Biochemist: This site on a bacterial GAF domain-containing protein mixes greasy side chains with charged ones and exposed strand backbone. How does a 70-residue minibinder cover the first kind without stranding the polar groups?

The target is: MSPEELSYLIPEDVLARLREVASAPNAKERLPFEVVHILKNNYPYYDWVGIYNLEEDDTLVLGPFLGKPSPHTRIKTDSGICGAAVREEQTIIIDDVNADPRYLACSLETKSEIVVPIFKNGVVVGEIDIDSHKHAAFTEVDRKLLEEIAVILSQVY

The starting binder is: RNLFLTEAIEKVFFLQMKLLKGEDEEKINKELLEILKKYPTEDIIEIAKSFAYLFDEKHIDEILEFLKKN

Co-folded model of the target and the binder:
Amino acid sequence: MSPEELSYLIPEDVLARLREVASAPNAKERLPFEVVHILKNNYPYYDWVGIYNLEEDDTLVLGPFLGKPSPHTRIKTDSGICGAAVREEQTIIIDDVNADPRYLACSLETKSEIVVPIFKNGVVVGEIDIDSHKHAAFTEVDRKLLEEIAVILSQVY
Amino acid sequence: RNLFLTEAIEKVFFLQMKLLKGEDEEKINKELLEILKKYPTEDIIEIAKSFAYLFDEKHIDEILEFLKKN
């Protein structure tokens, strides 16, 4: 196994790649796949990565995802941490999901979560949802990166 | 490990999306197994494992059998 197989990208490189993908003619379909793939594979503590799209009936519908926890494929905006992020219109970071009554349990291994809304013209249109098996896995570094990714993602909504 | 999306990885994500939309599971399973046989890379296997939670029990068994052998 070569050292290059263990290389990781810094946030600047992640964003540069995603901006490149967002500029391509097929970005509408490819960009969400690239986001999920690069995040899951670049950050070992991102144990589940998915994108939900907000439908007109106030349901978050699962799009592309990677990871072990069994997903909730449809979430009403009045439920869960994902629903809270839509209603509060801001990023939510939970250091311990088992201490948060909003958490919709899907895996015993999940310890922490970050949910980042995607805004188009000031309106939530979807969100990035990431689970970790580590307590308090997500910091301001993750929040900043993921919020910039959400801005890039908004281009294909 | 590929940090960037390849054509093979993209095809597997398209199959995931079809499955989430409720399209023909038997056809999707067959196409996924063909990709796994052609490209049995760690990246493709990882994505295929994420599908296990979406398939009907019958089709999960076929994917798990392939993954056990590779």

Structural biologist: It lays its N-terminal loop and first helix along the target helix bearing F33 and H37, and reaches the strand from L62 to L66 with its first and third helices. All structures and binding changes here are computed, not measured.

Biochemist: The opening candidate swaps E to D at position 10 and L to I at position 20. How does it fare?

Structural biologist: It comes out far behind in the prediction. In the first helix, the shorter D10 keeps the salt bridge to target R30 but stops packing against R30 and F33. I20 still meets target L62 and F65 but loses G63. Reduced reach may matter, though neither swap can be blamed alone.

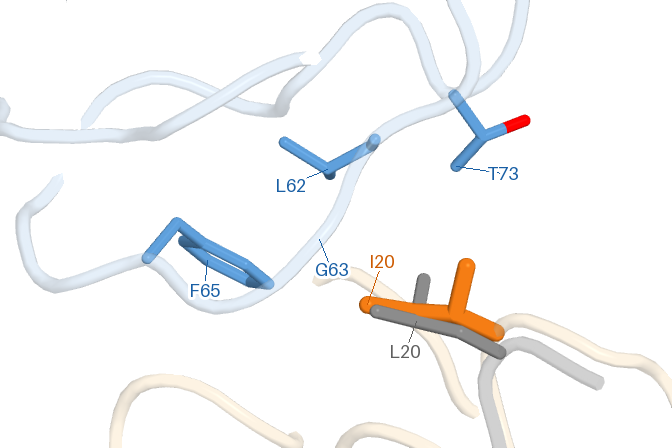
L to I at position 20 near target L62, G63 and F65, with the old side chain gray, the new one orange and target residues blue. Each close-up shows one of several predicted models, with close polar atoms joined by dashes; a bond that most other predictions lack is treated as absent in the text.

Biochemist: What about F to M at position 4 with L to Y at position 54?

Structural biologist: Predicted affinity decreases sharply. In the working design, loop residue F4 lies against target L9, R17 and I38, and L54 touches target F65. The candidate has no reliable modelled placement, so losing the ring at 4 and adding one at 54 are both suspects.

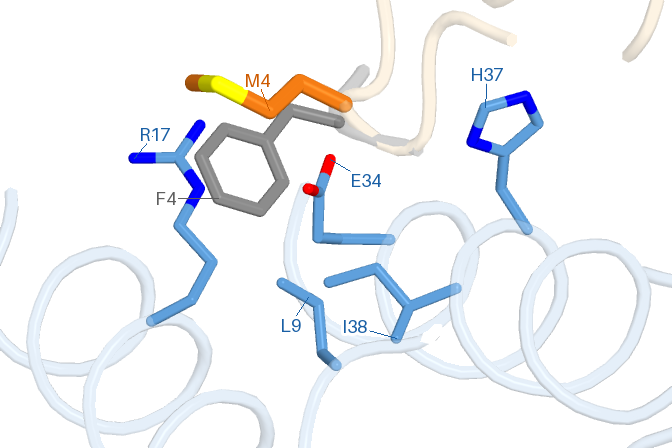
F to M at position 4, beside target L9, R17 and I38.

Biochemist: And S to N at position 50?

Structural biologist: That comes out ahead in the prediction and becomes the working design. This third-helix residue goes from touching target F65 and L66 to just L66. Meanwhile binder F51 reaches L66, and binder E46 and the L3 backbone hydrogen-bond to target H37, although some first-helix packing is lost. The benefit may come from the whole binder resettling.

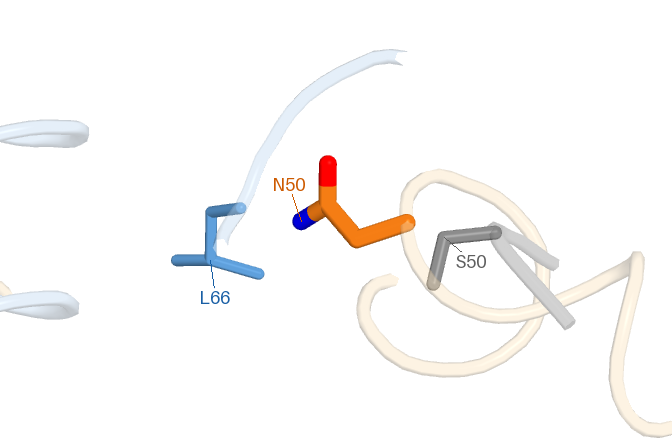
S to N at position 50 near target L66, with the old binder laid onto the new pose.

Biochemist: Take L to W at position 5 and Q to I at position 16.

Structural biologist: The pair is predicted to be severely damaging. Loop residue L5 normally nestles among target R30, F33, E34 and H37, while Q16 in the first helix hydrogen-bonds to the target F65 backbone. Tryptophan may be too bulky, and an isoleucine side chain cannot make that bond, but no dependable pose emerges to tell us.

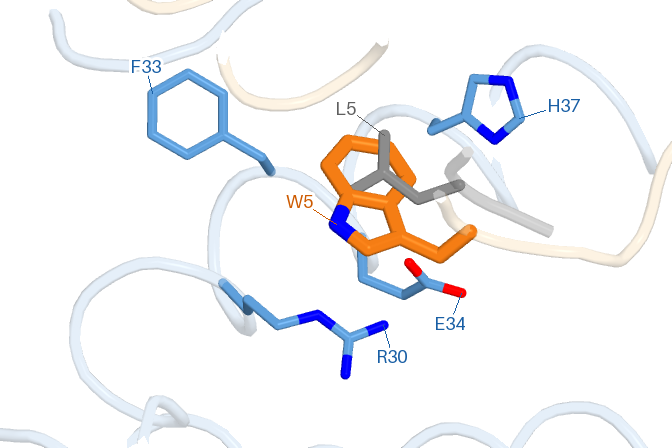
L to W at position 5, among target R30, F33, E34 and H37.

Biochemist: What does L to P at position 3 do?

Structural biologist: It is predicted to be tolerated, and the working design stands. Proline gives up leucine's packing on target N41 and N42 but retains L9 and the backbone hydrogen bond to H37. Those asparagine contacts seem dispensable.

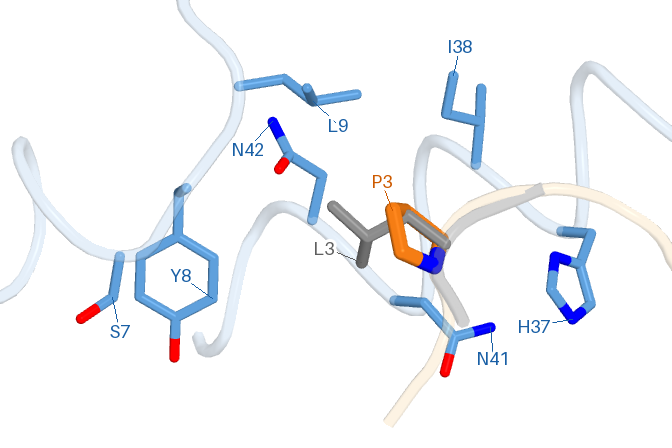
L to P at position 3, near target L9, H37, N41 and N42.

Biochemist: How about L to D at position 5?

Structural biologist: Predicted affinity drops steeply, and the binder finds no convincing position. Aspartate would put a negative charge where leucine covers target F33, close to the acidic E34. Both lost hydrophobic contact and repulsion are plausible.

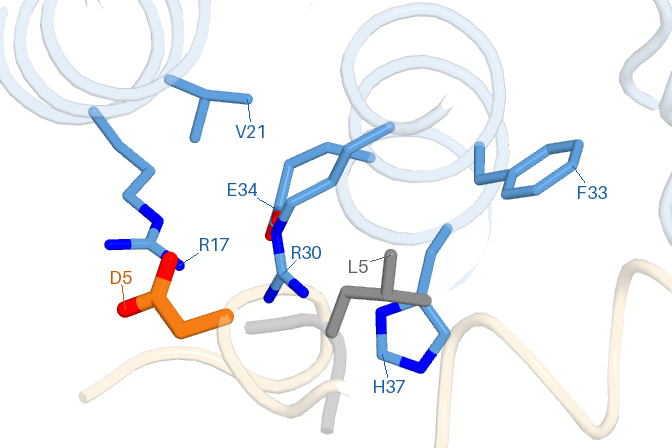
L to D at position 5 near target R30, F33 and E34, with the variant laid onto the earlier pose.

Biochemist: And T to H at position 6?

Structural biologist: This comes out well behind in the prediction, although neither residue steadily touches the target. Elsewhere, binder F14 loses target E29, E46 loses H37 and N50 loses L66, while other contacts form. Threonine might help start the first helix, but the contacts don't establish a cause.

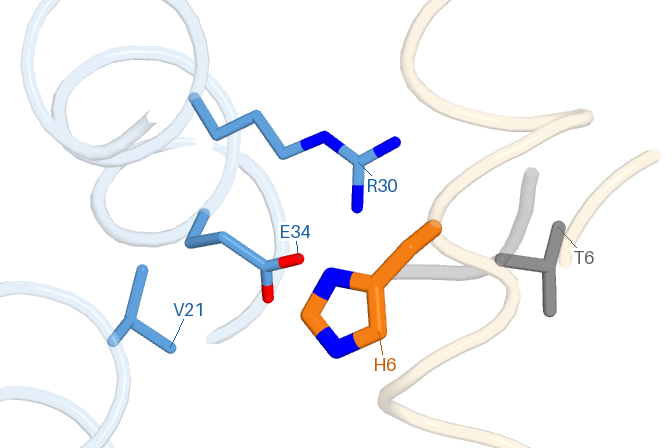
T to H at position 6, with target V21, R30 and E34.

Biochemist: Suppose we swap L to Y at position 3.

Structural biologist: Predicted affinity is essentially unchanged, so L3 stays. Tyrosine keeps leucine's contacts, adds packing on target Y8 and hydrogen-bonds to the S7 backbone, while binder F4 loses target L9. Extra contacts at this edge need not pay.

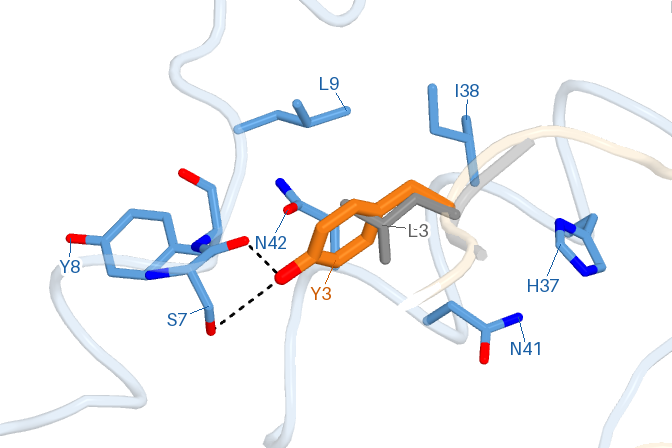
L to Y at position 3, near target S7, Y8, L9, N41 and N42.

Biochemist: What happens with N to Y at position 50?

Structural biologist: The swap is predicted to be damaging. Tyrosine leaves target L66 for G67 and K68, and the binder's F51 contact with L66 and E46 bond to H37 both go. The large ring seems to undo the arrangement that came with asparagine.

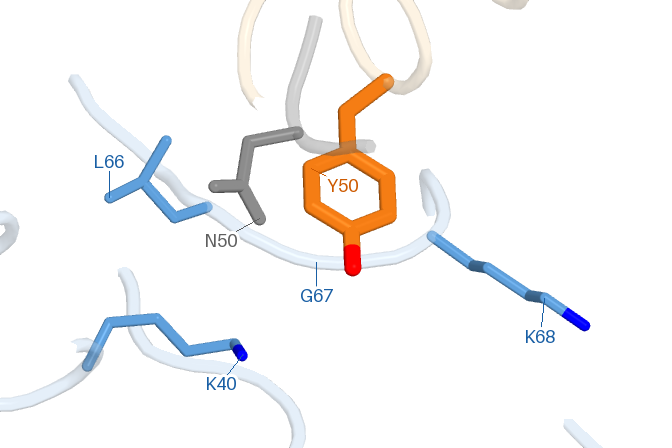
N to Y at position 50 near target L66, G67 and K68, with the old binder laid onto the new pose.

Biochemist: And F to K at position 14?

Structural biologist: It comes out level in the prediction and isn't kept. This first-helix phenylalanine rests against target E29 and F33. Lysine still lies along F33 and forms a salt bridge with E29, which may compensate for the missing ring.

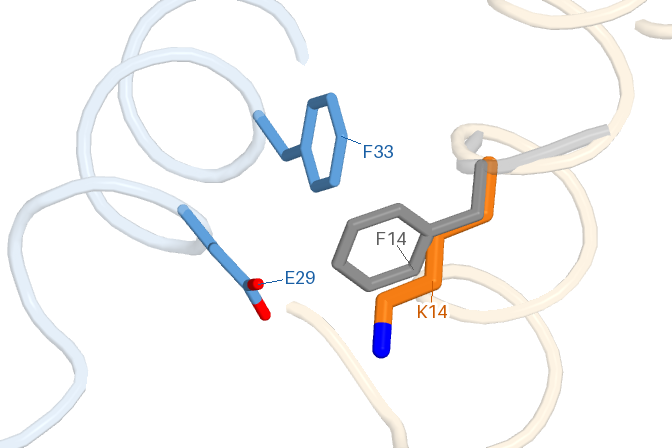
F to K at position 14, beside target E29 and F33.

Biochemist: Consider R to H at position 1 with Q to H at position 16.

Structural biologist: There is a large decrease in predicted affinity. Position 1 has no lasting target contact either way. H16 still touches target F65 but loses the hydrogen bond to its backbone, and binder E10 loses its salt bridge to target R30. That points toward position 16 without isolating it.

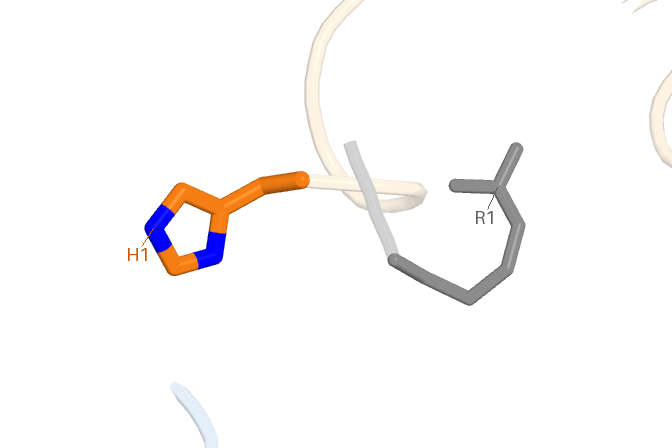
R to H at position 1, with the old binder laid onto the new pose and no target residue close enough to draw.

Biochemist: What about L to K at position 5?

Structural biologist: It falls far behind in the prediction. Lysine holds none of leucine's contacts, including the backbone bonds to target R30 and E34, and binder L3 lets go of target L9, H37 and N41. Since either charge fares badly here, this spot probably needs a nonpolar side chain.

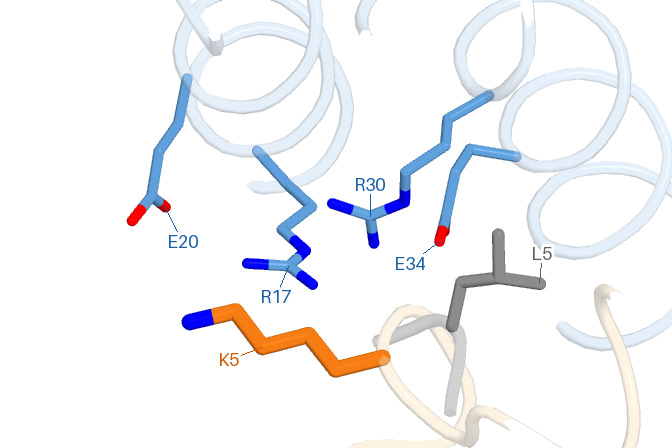
L to K at position 5 near target R30 and E34, with the old binder laid onto the new pose.

Biochemist: Now M to Q at position 17, together with H to L at position 59?

Structural biologist: They are predicted to be advantageous, and both enter the working design. In the first helix, Q17 preserves methionine's packing on target F33, G63 and P64 and adds a hydrogen bond to the G63 backbone. Binder N50 also bonds to target N41, while E46 releases H37. Position 59, in the fourth helix, has no steady target contact before or after. Satisfying exposed backbone is an attractive explanation, but L59 could contribute through the fold.

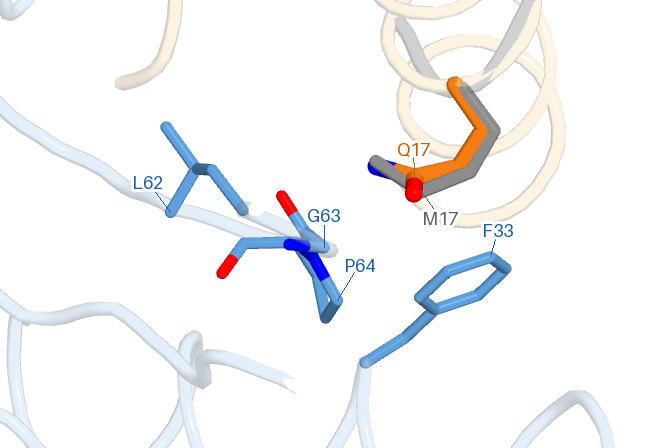
M to Q at position 17, near target F33, G63 and P64.

Biochemist: How does Y to E at position 53 fare?

Structural biologist: Predicted affinity holds about steady, and Y53 remains. At this loop position, glutamate loses target F65 but still touches P69, so the ring appears optional.

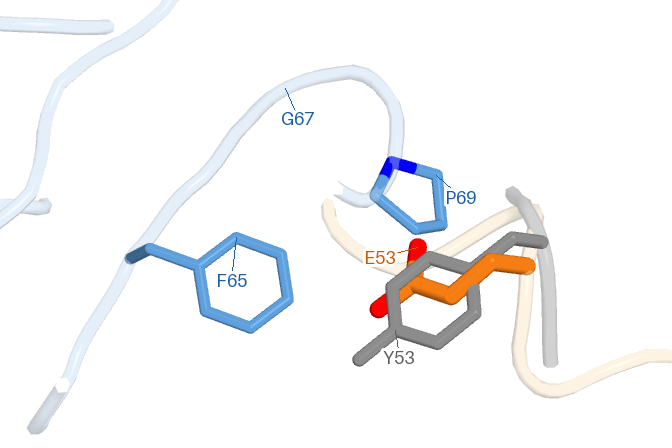
Y to E at position 53, near target F65 and P69.

Biochemist: And L to F at position 5 with V to G at position 12?

Structural biologist: That combination is predicted to be very damaging. F5 touches the same target residues as leucine but loses the backbone bond to E34. Binder L3 loses its bond to target H37, and F4 leaves target R17 and I38. Position 12 has no steady target contact, though glycine could weaken the first helix.

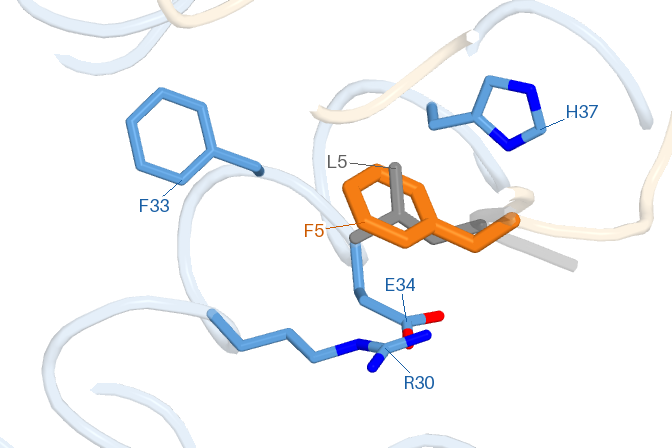
L to F at position 5, among target R30, F33, E34 and H37.

Biochemist: What if L to F at position 5 comes with T to K at position 41?

Structural biologist: It comes out behind in the prediction, though less drastically. Binder position 41, in the third helix, stays off the target. F5 loses the backbone bonds to target R30 and E34, and binder L3 and F4 suffer the same losses as before. That repetition suggests the ring displaces the loop, although F5 never appears alone.

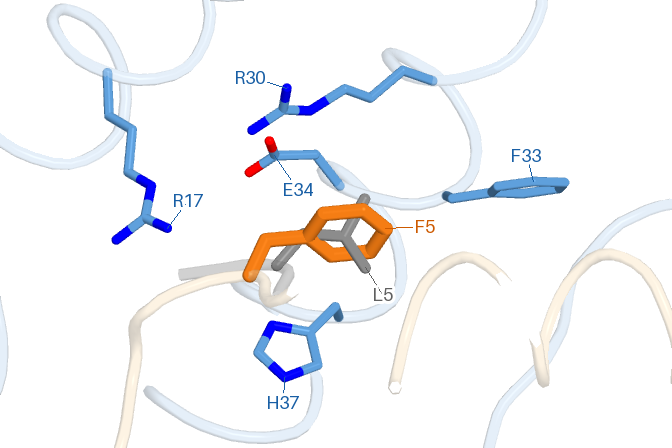
L to F at position 5, with target R17, R30, F33, E34 and H37.

Biochemist: And F to Y at position 51?

Structural biologist: Predicted affinity decreases. Both rings reach target L66 from the loop after the third helix. With tyrosine, binder N50 loses its bond to target N41, and backbone bonding to target H37 moves from binder L3 to N2 and F4. The hydroxyl may be awkward to accommodate, but the local contact doesn't show why.

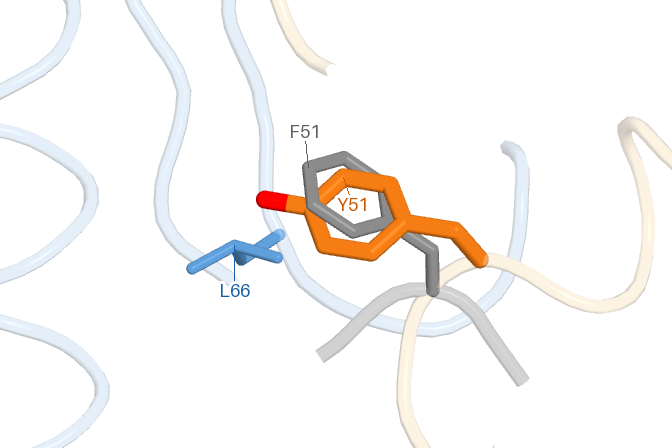
F to Y at position 51, beside target L66.

Biochemist: What about L to F at position 33 of the binder?

Structural biologist: It is predicted to be tolerated and isn't adopted. Neither side chain steadily contacts the target from this second-helix position, consistent with the unchanged outcome.

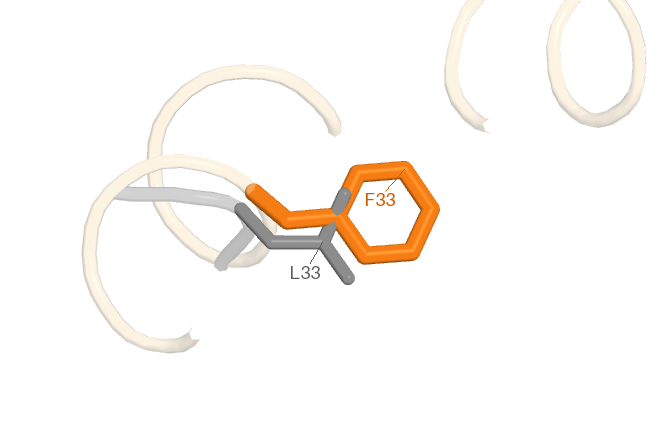
L to F at binder position 33, with no target residue close enough to draw.

Biochemist: Which design is best overall?

Structural biologist: The one combining S to N at position 50, M to Q at position 17 and H to L at position 59. It comes out far ahead of the start in the prediction, with a confidently modelled interface.

Its sequence is: RNLFLTEAIEKVFFLQQKLLKGEDEEKINKELLEILKKYPTEDIIEIAKNFAYLFDEKLIDEILEFLKKN

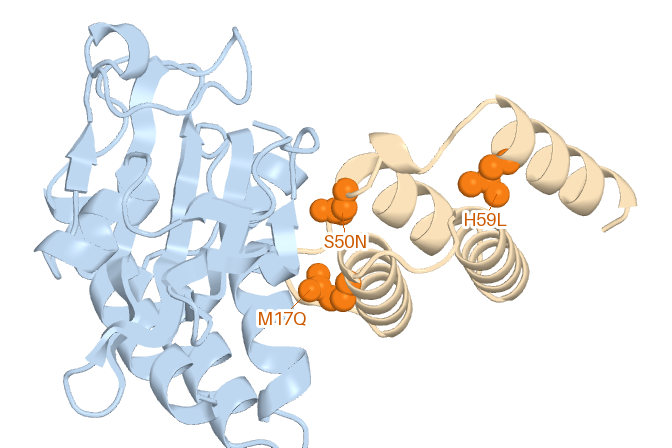
The whole final complex, with the target pale blue, the binder pale orange and side chains that differ from the start as orange spheres.

Biochemist: So what does this target want from a binder?

Structural biologist: The predictions favor a snug hydrophobic loop, with leucine at binder position 5 against target F33 and H37, and F4 against target L9 and I38. Binder F13 spans target helix and strand, flanked by E10 and L20, though it is never varied. Along the strand, they favor glutamines at binder positions 16 and 17, which both pack and hydrogen-bond to target backbone, with the caveat that neither is changed alone. Near target L66, they prefer the binder's N50 and F51.

Binder positions 3, 14 and 53 accept quite different side chains. The predictions argue against charge at 5, probably aromatic bulk there too, tyrosine at 50 or 51, and histidine at 6, even though that position makes no steady contact with the target.